Nanobody variants against a Bacillales phosphoserine phosphatase

The nanobody covers a patch of a Bacillales phosphoserine phosphatase where a loop of aromatic residues and prolines runs between helices bearing acidic side chains. All structures and outcomes here are computed predictions, plausible but untested by experiment.

Target sequence: MDKKQGQLVVVTDFDGTLMHEDVGAMLMQELGVEEKPETKEMLAKFLNKEIGSREWIHESYGQLGGRQEEVNAIADRVSLREGAEKFLDFCKSGGIPVTILSDGMEYYIHRILKRFGVEVDRIIANPIQYDKQGNYMLQVQNKNGACSWCGCCKAGVVRSLKAQGYRVIYIGDGSSDIYGSGFADWVFARSSLARYLEQEQIPFYPFATFHDVMDVLEPQLEQFHNGQAGRRSEIPHAFCKFAAE

Starting nanobody: QVQLVETGGGLVQPGGSLRLSCTASGFSISDFTLRWVRQAPGKGLEWLSGIYAGGSYITYADSVKGRFTISRDNAKNTLYLQMNSLQPDDTAVYFCAAIKPPPQPVVSINAFLYYWGQGTQVTVSS

Computed backbone of the complex, before any changes:
Amino acid sequence: MDKKQGQLVVVTDFDGTLMHEDVGAMLMQELGVEEKPETKEMLAKFLNKEIGSREWIHESYGQLGGRQEEVNAIADRVSLREGAEKFLDFCKSGGIPVTILSDGMEYYIHRILKRFGVEVDRIIANPIQYDKQGNYMLQVQNKNGACSWCGCCKAGVVRSLKAQGYRVIYIGDGSSDIYGSGFADWVFARSSLARYLEQEQIPFYPFATFHDVMDVLEPQLEQFHNGQAGRRSEIPHAFCKFAAE
Amino acid sequence: QVQLVETGGGLVQPGGSLRLSCTASGFSISDFTLRWVRQAPGKGLEWLSGIYAGGSYITYADSVKGRFTISRDNAKNTLYLQMNSLQPDDTAVYFCAAIKPPPQPVVSINAFLYYWGQGTQVTVSS
Repeated sequence: MDKKQGQLVVVTDFDGTLMHEDVGAMLMQELGVEEKPETKEMLAKFLNKEIGSREWIHESYGQLGGRQEEVNAIADRVSLREGAEKFLDFCKSGGIPVTILSDGMEYYIHRILKRFGVEVDRIIANPIQYDKQGNYMLQVQNKNGACSWCGCCKAGVVRSLKAQGYRVIYIGDGSSDIYGSGFADWVFARSSLARYLEQEQIPFYPFATFHDVMDVLEPQLEQFHNGQAGRRSEIPHAFCKFAAE
Repeated sequence: QVQLVETGGGLVQPGGSLRLSCTASGFSISDFTLRWVRQAPGKGLEWLSGIYAGGSYITYADSVKGRFTISRDNAKNTLYLQMNSLQPDDTAVYFCAAIKPPPQPVVSINAFLYYWGQGTQVTVSS
């Protein structure tokens, strides 16, 4: 028989997904973080998958101590993706909890959400802090005892939600979302995540705006709740070596 | 054959009004998100307004909010844009668009249904 109503959860990336802009990239580019030769080298290693996001976060956000006014100025210029606020209302009205799952800085996420007057049920992001001298202080967000690759272990979070009995709708856009989306029941993807899923021939829902997401979910919402909606995104484990069984 | 055709454009004085229509043939608009977009001379495309397929959401760009009203009549397969208080910088070619993401998961980014009209000229001039 059918599963209980309310077992759906939405897990969404923030930068380039819930937000139109990639806030992290804006910070790195506009504040000149990538100008240093050693930082450029680390970025190349990160993009080539020679290091994970945890090391990149230390290198990049580690340079922002004492620059909070500049971070604020950039965060204050970004926009919600078209339909994002309506989508959050749709989820609230439908009893569907929403988790933001981000490798970004917890500080700017809270600042931006407050500016738009929107709320989500949970935010899992990096609580980056600085000491009195402006030096970066490591905050361990990744609680996966077997893996220190990512700043935020997206696969671990999604697996935990599934273990609690949730059916997971994953919405993402970036390479870090490959790790988390591999364990989700359904994947909505844009940008490099969508290109990866297409290349690997893994089923997904393409989207450009959150109206596209609602166009899929609203007519079929009962089927999503029952686990009977379309073909699930049964993704073989992505290259997340430490989340696999 | 799938087609969207805009009508109702023309010349109008500043402060005037026009009502644009966009009629679909070859498909039903009822399952589509419908949008109005414009392109002023020498500029890129500007999204103006959208009306969600489920009927629960209407959005406007700040530049037209309060002056323009979008509506749809699914029985007539037609989208409308009522434009009031028109100004010279509203001069543009106005396009309607119909967008439907695939209802099932796909393995191709190109599975979007995205239809455009040919556009209708609106000129606001004294």

Residues are numbered sequentially along each chain, without an antibody numbering scheme. At the start, the binder's CDR3 lies along the target loop from Gln201 to Pro206, while CDR2 meets the helix carrying Met214 and Asp215. Each round mutates the parent, meaning the best design so far, and is compared with it.

The predicted effect of Y52R on binding is a reduction. In the parent, Tyr52 of CDR2 rests against target Met214 and Asp215, whereas the arginine variant cannot be placed reliably. Arginine could in principle pair with the aspartate, but the aromatic ring probably suits the methionine better.

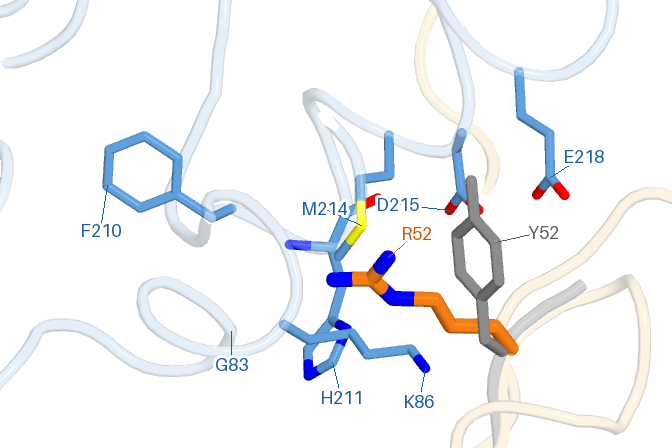
Y52R overlaid on the parent's pose, with the old side chain gray, the new one orange and target residues, including Met214 and Asp215, blue. Here and below, any dashes link polar atoms that lie close in one sampled model; a bond that most other predictions lack is treated as absent in the text.

It would seem that V107H leaves predicted affinity lower. Val107 in CDR3 sits against target Gln201 and Pro203, and no dependable binding arrangement emerges with histidine. A larger, more polar ring may fit this stretch of loop poorly.

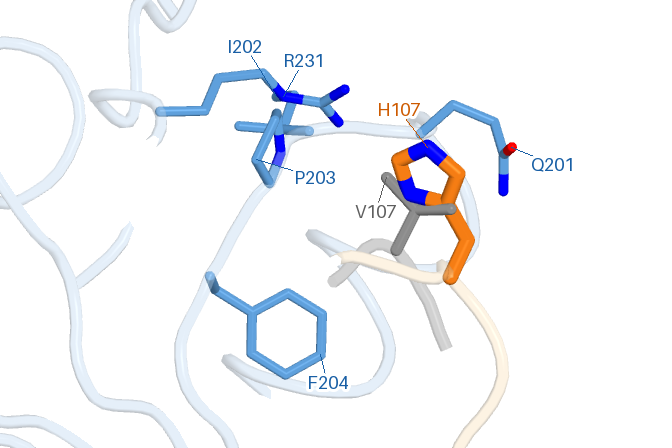
V107H on the parent's pose, with target Gln201, Pro203 and Phe204.

Next comes Q104W, and the computed verdict is a loss. The binder's Gln104 only grazes target Tyr205, Gln220, Gly230 and Arg231, yet tryptophan leaves the complex uncertain. Such light contacts explain little, though the bulky ring may disturb CDR3.

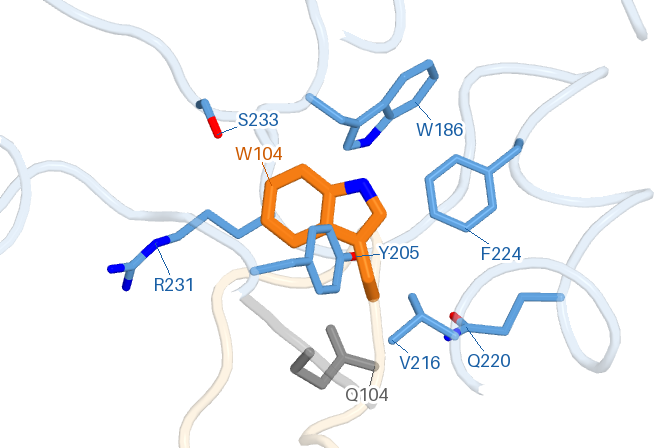
Q104W on the parent's pose, with target Tyr205, Gln220 and Arg231.

Versus the parent, S108D is expected to be the weaker binder. Ser108 in CDR3 lightly touches target Glu198, Phe204 and Pro206. The variant has no well-defined placement, possibly because its new carboxylate repels Glu198.

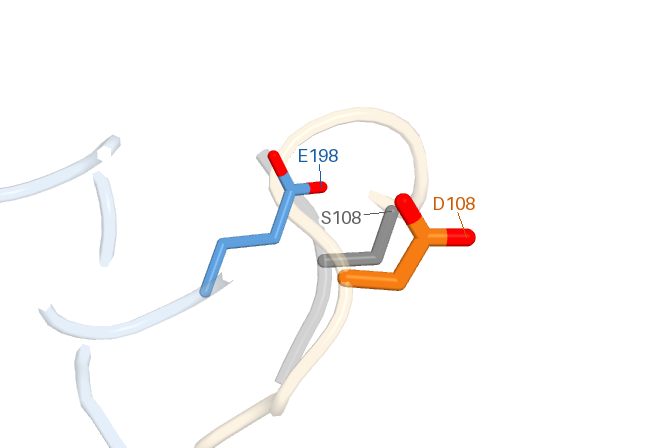
S108D beside target Glu198.

The modelled effect of P102S is a reduction in binding. Pro102 in CDR3 leans on target Pro206, and with serine the binder's position becomes unclear. Serine offers less nonpolar surface and loosens the backbone, either of which could matter.

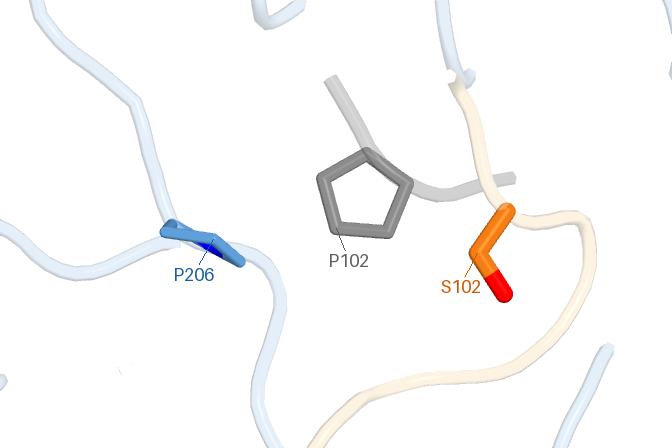
P102S beside target Pro206.

At the same position, P102R appears to lower predicted affinity. Again the contact with target Pro206 gives way to an unreliable complex. Since both a small polar residue and a long charged one fall short, the site may prefer nonpolar side chains.

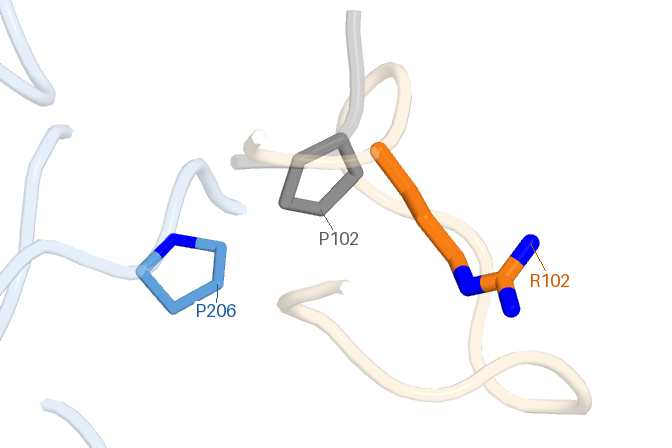
P102R on the parent's pose, with target Pro206.

For P105L, the predicted verdict is a loss. The binder's Pro105 nestles among target Pro203, Phe204, Tyr205, Gly230 and Arg231, and the leucine variant finds no convincing fit. Leucine is also nonpolar, so proline's compact shape or its restraint of the backbone probably counts here.

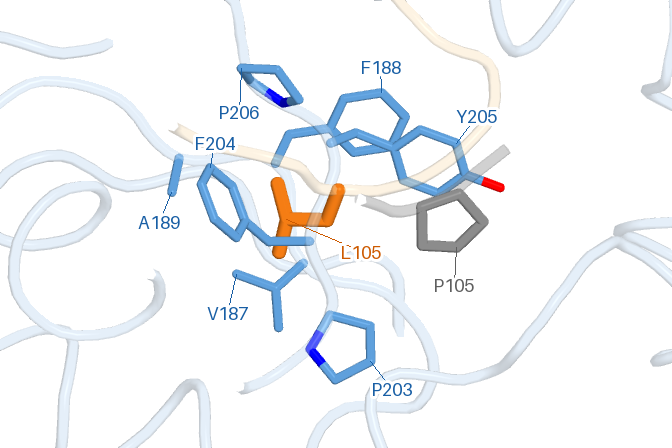
P105L on the parent's pose, with target Pro203, Phe204 and Tyr205.

Against the parent, F112R is predicted to be the stronger binder. Phe112 in CDR3 lies against target Pro206 and Asp212. Arginine keeps touching Asp212, hydrogen-bonds to its backbone and forms salt bridges with both Asp212 and Asp215, which suggests that a polar residue suits this acidic patch better.

Elsewhere, target Glu218 gains contact with binder Tyr52 and hydrogen bonds to the backbone of binder Gly54 and Ser56, while binder Pro105 loses target Arg231. F112R is carried forward.

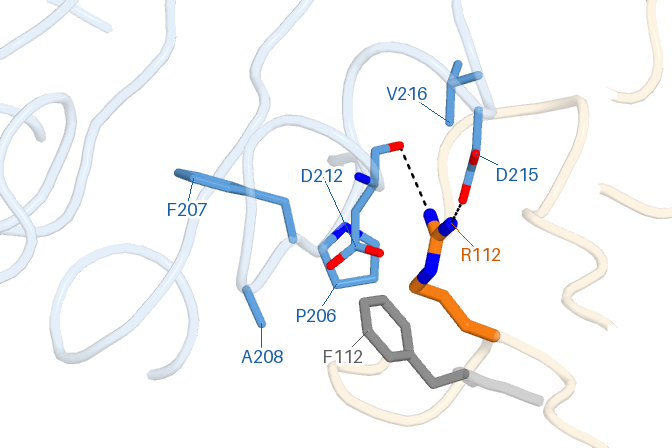
F112R with target Pro206, Asp212 and Asp215.

Judged against this new parent, the predicted effect of R112N is neutral. Asparagine gives up the bonds to target Asp212 and Asp215 and merely brushes Pro206. The salt bridges therefore seem dispensable, and the earlier gain may owe more to removing phenylalanine from an acidic surface. The parent keeps Arg112.

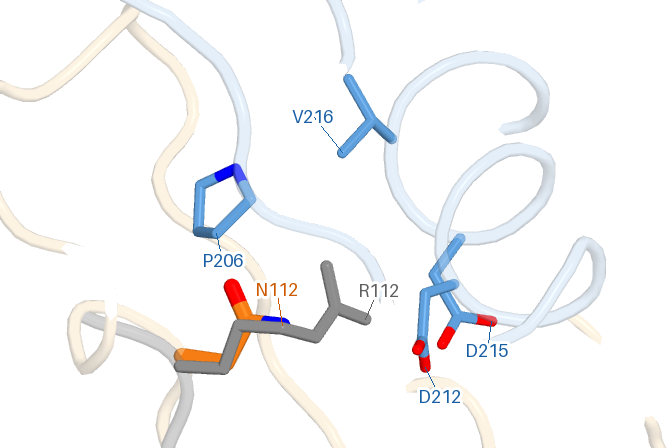
R112N with target Pro206, Asp212, Asp215 and Val216.

It would seem that P102L leaves modelled affinity far higher. In the current parent, Pro102 only skims target Tyr205 and Val216. Leucine packs against target Tyr205 and Pro206, and its backbone hydrogen-bonds to Gln220. Nonpolar reach plausibly supplies what serine and arginine do not, although those mutations belong to an earlier parent.

The neighbors also adjust: binder Pro101 trades target Asp215 and Val216 for Pro219, binder Arg112 gains target Pro206, and binder Pro103 loses a backbone hydrogen bond to target Tyr205. P102L joins F112R in the parent.

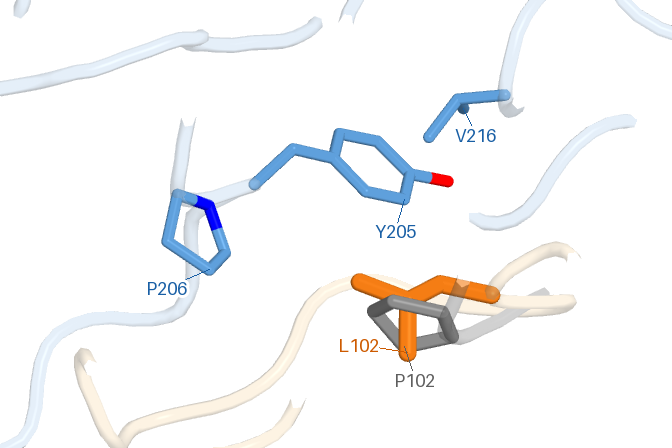
P102L with target Tyr205, Pro206 and Val216.

The computed verdict on V106I is a large loss. The binder's Val106 makes a backbone-to-backbone hydrogen bond with target Phe204 and rests on Pro206. One extra carbon leaves no trustworthy complex, perhaps because the paired backbones allow no room for it.

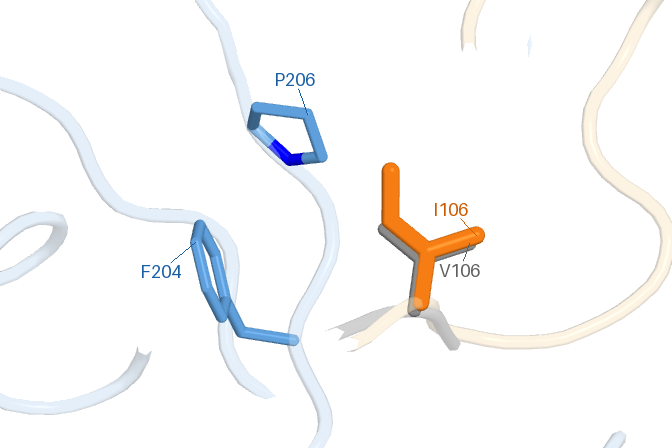
V106I with target Phe204 and Pro206.

Compared with the parent, I109L is expected to bind more weakly. Ile109 in CDR3 covers Ala194, Arg195 and Glu198 on a target helix. Leucine retains the packing and backbone hydrogen bond with Glu198 but exchanges the other two for target Phe204, and binder Arg112 loses target Pro206. Isoleucine's branching near the backbone apparently matches the helix better.

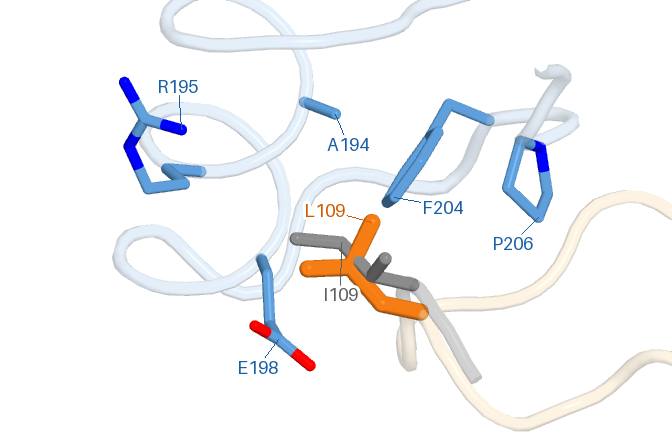
I109L with target Ala194, Arg195, Glu198 and Phe204.

The predicted effect of R35F is a large reduction in binding. In the parent, Arg35 of CDR1 forms salt bridges with target Asp212 and Asp215, and with phenylalanine the binder has no settled position. The likely cost is replacing a complementary charge with a nonpolar ring beside two carboxylates.

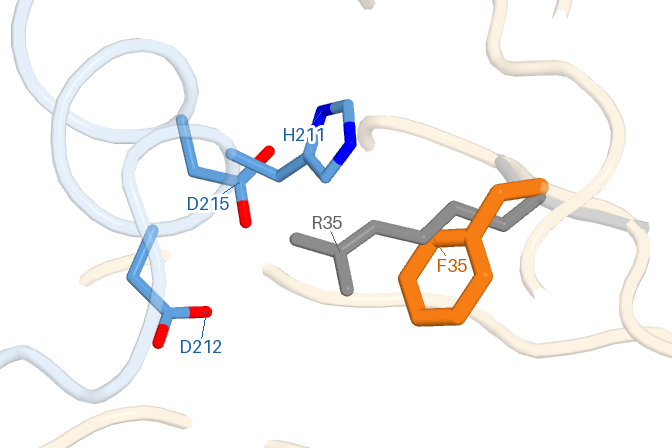
R35F on the parent's pose, with target His211, Asp212 and Asp215.

Q104I appears to leave computed affinity far lower. The binder's Gln104 now makes only glancing contact with target Tyr205, yet the variant cannot be positioned with confidence. The contacts do not explain this, though both hydrophobic replacements may upset the shape of CDR3.

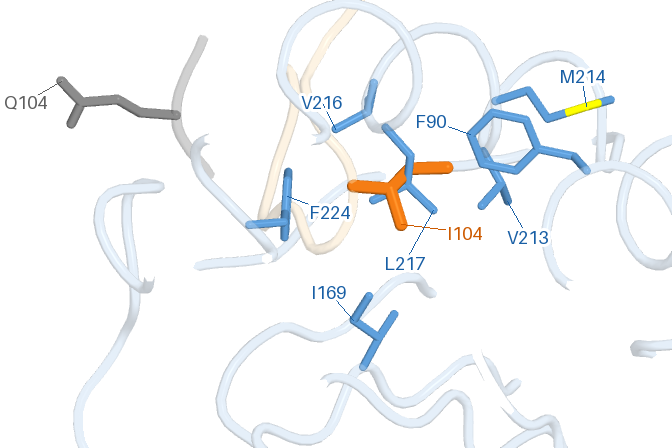
Q104I on the parent's pose, with target Val213, Val216, Leu217 and Phe224.

For S108Y, the modelled verdict is a large loss. Binder Ser108 still scarcely meets target Glu198, Phe204 and Pro206, and tyrosine yields no credible arrangement. Together with the aspartate result, this suggests a space suited to a small, uncharged residue.

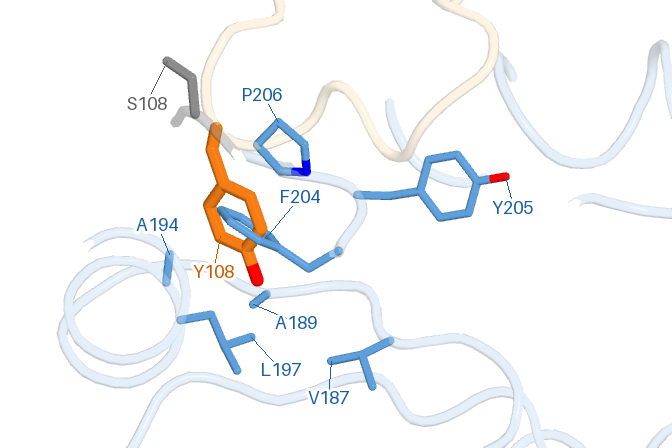
S108Y on the parent's pose, with target Ala194, Leu197, Phe204 and Pro206.

Versus the parent, Y57L is predicted to be the stronger binder. Tyr57 in CDR2 contacts target Phe90, Met214 and Glu218 and hydrogen-bonds to the backbone of Lys86. Leucine gives up Lys86 and Met214, keeps Phe90 and Glu218, and adds a hydrogen bond from its own backbone to Glu218. The smaller side chain may let CDR2 settle more comfortably against the helix. Y57L is kept.

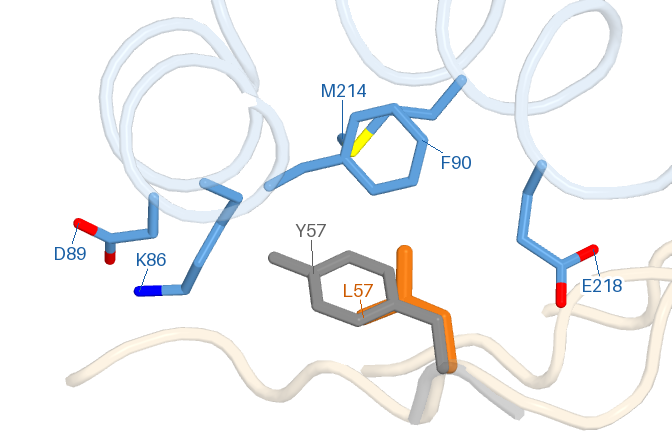
Y57L with target Lys86, Phe90, Met214 and Glu218.

The best design overall combines Y57L, P102L and F112R. It is predicted to bind far better than the start, and its interface is modelled with confidence.

Final nanobody: QVQLVETGGGLVQPGGSLRLSCTASGFSISDFTLRWVRQAPGKGLEWLSGIYAGGSLITYADSVKGRFTISRDNAKNTLYLQMNSLQPDDTAVYFCAAIKPLPQPVVSINARLYYWGQGTQVTVSS

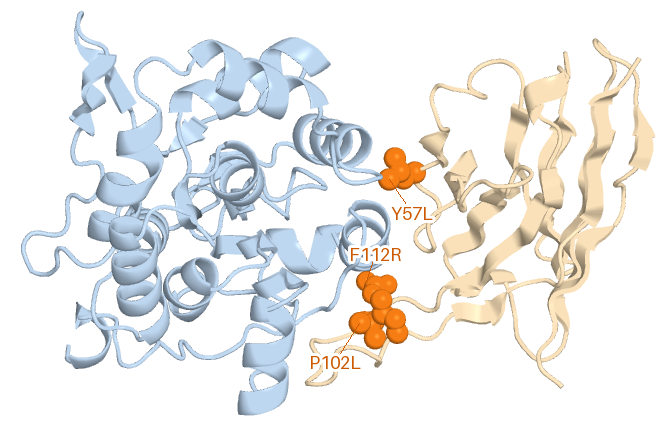
The final complex, with the target pale blue, the binder pale orange and the side chains changed by Y57L, P102L and F112R as orange spheres.

Along the target's loop from Gln201 to Pro206, the predictions favor closely fitted nonpolar side chains in CDR3: leucine at 102, proline at 105 and valines at 106 and 107, with the backbone of Val106 bonded to target Phe204. Binder Ile109 extends this surface onto the helix bearing target Glu198.

Facing target Asp212 and Asp215, they favor arginine at binder position 35 and a polar residue at 112, where arginine and asparagine fare about equally. In CDR2 they favor Tyr52 against target Met214, Leu57 against target Phe90, and a backbone able to hydrogen-bond to target Glu218.

On the binder, the predictions argue against phenylalanine facing the aspartates, arginine at 52, polar replacements at 102 or 107, and hydrophobic replacements for Gln104. Position 108 is best left small and uncharged despite its light contacts, and even swaps between nonpolar residues are disfavored in the variants tried at 105, 106 and 109.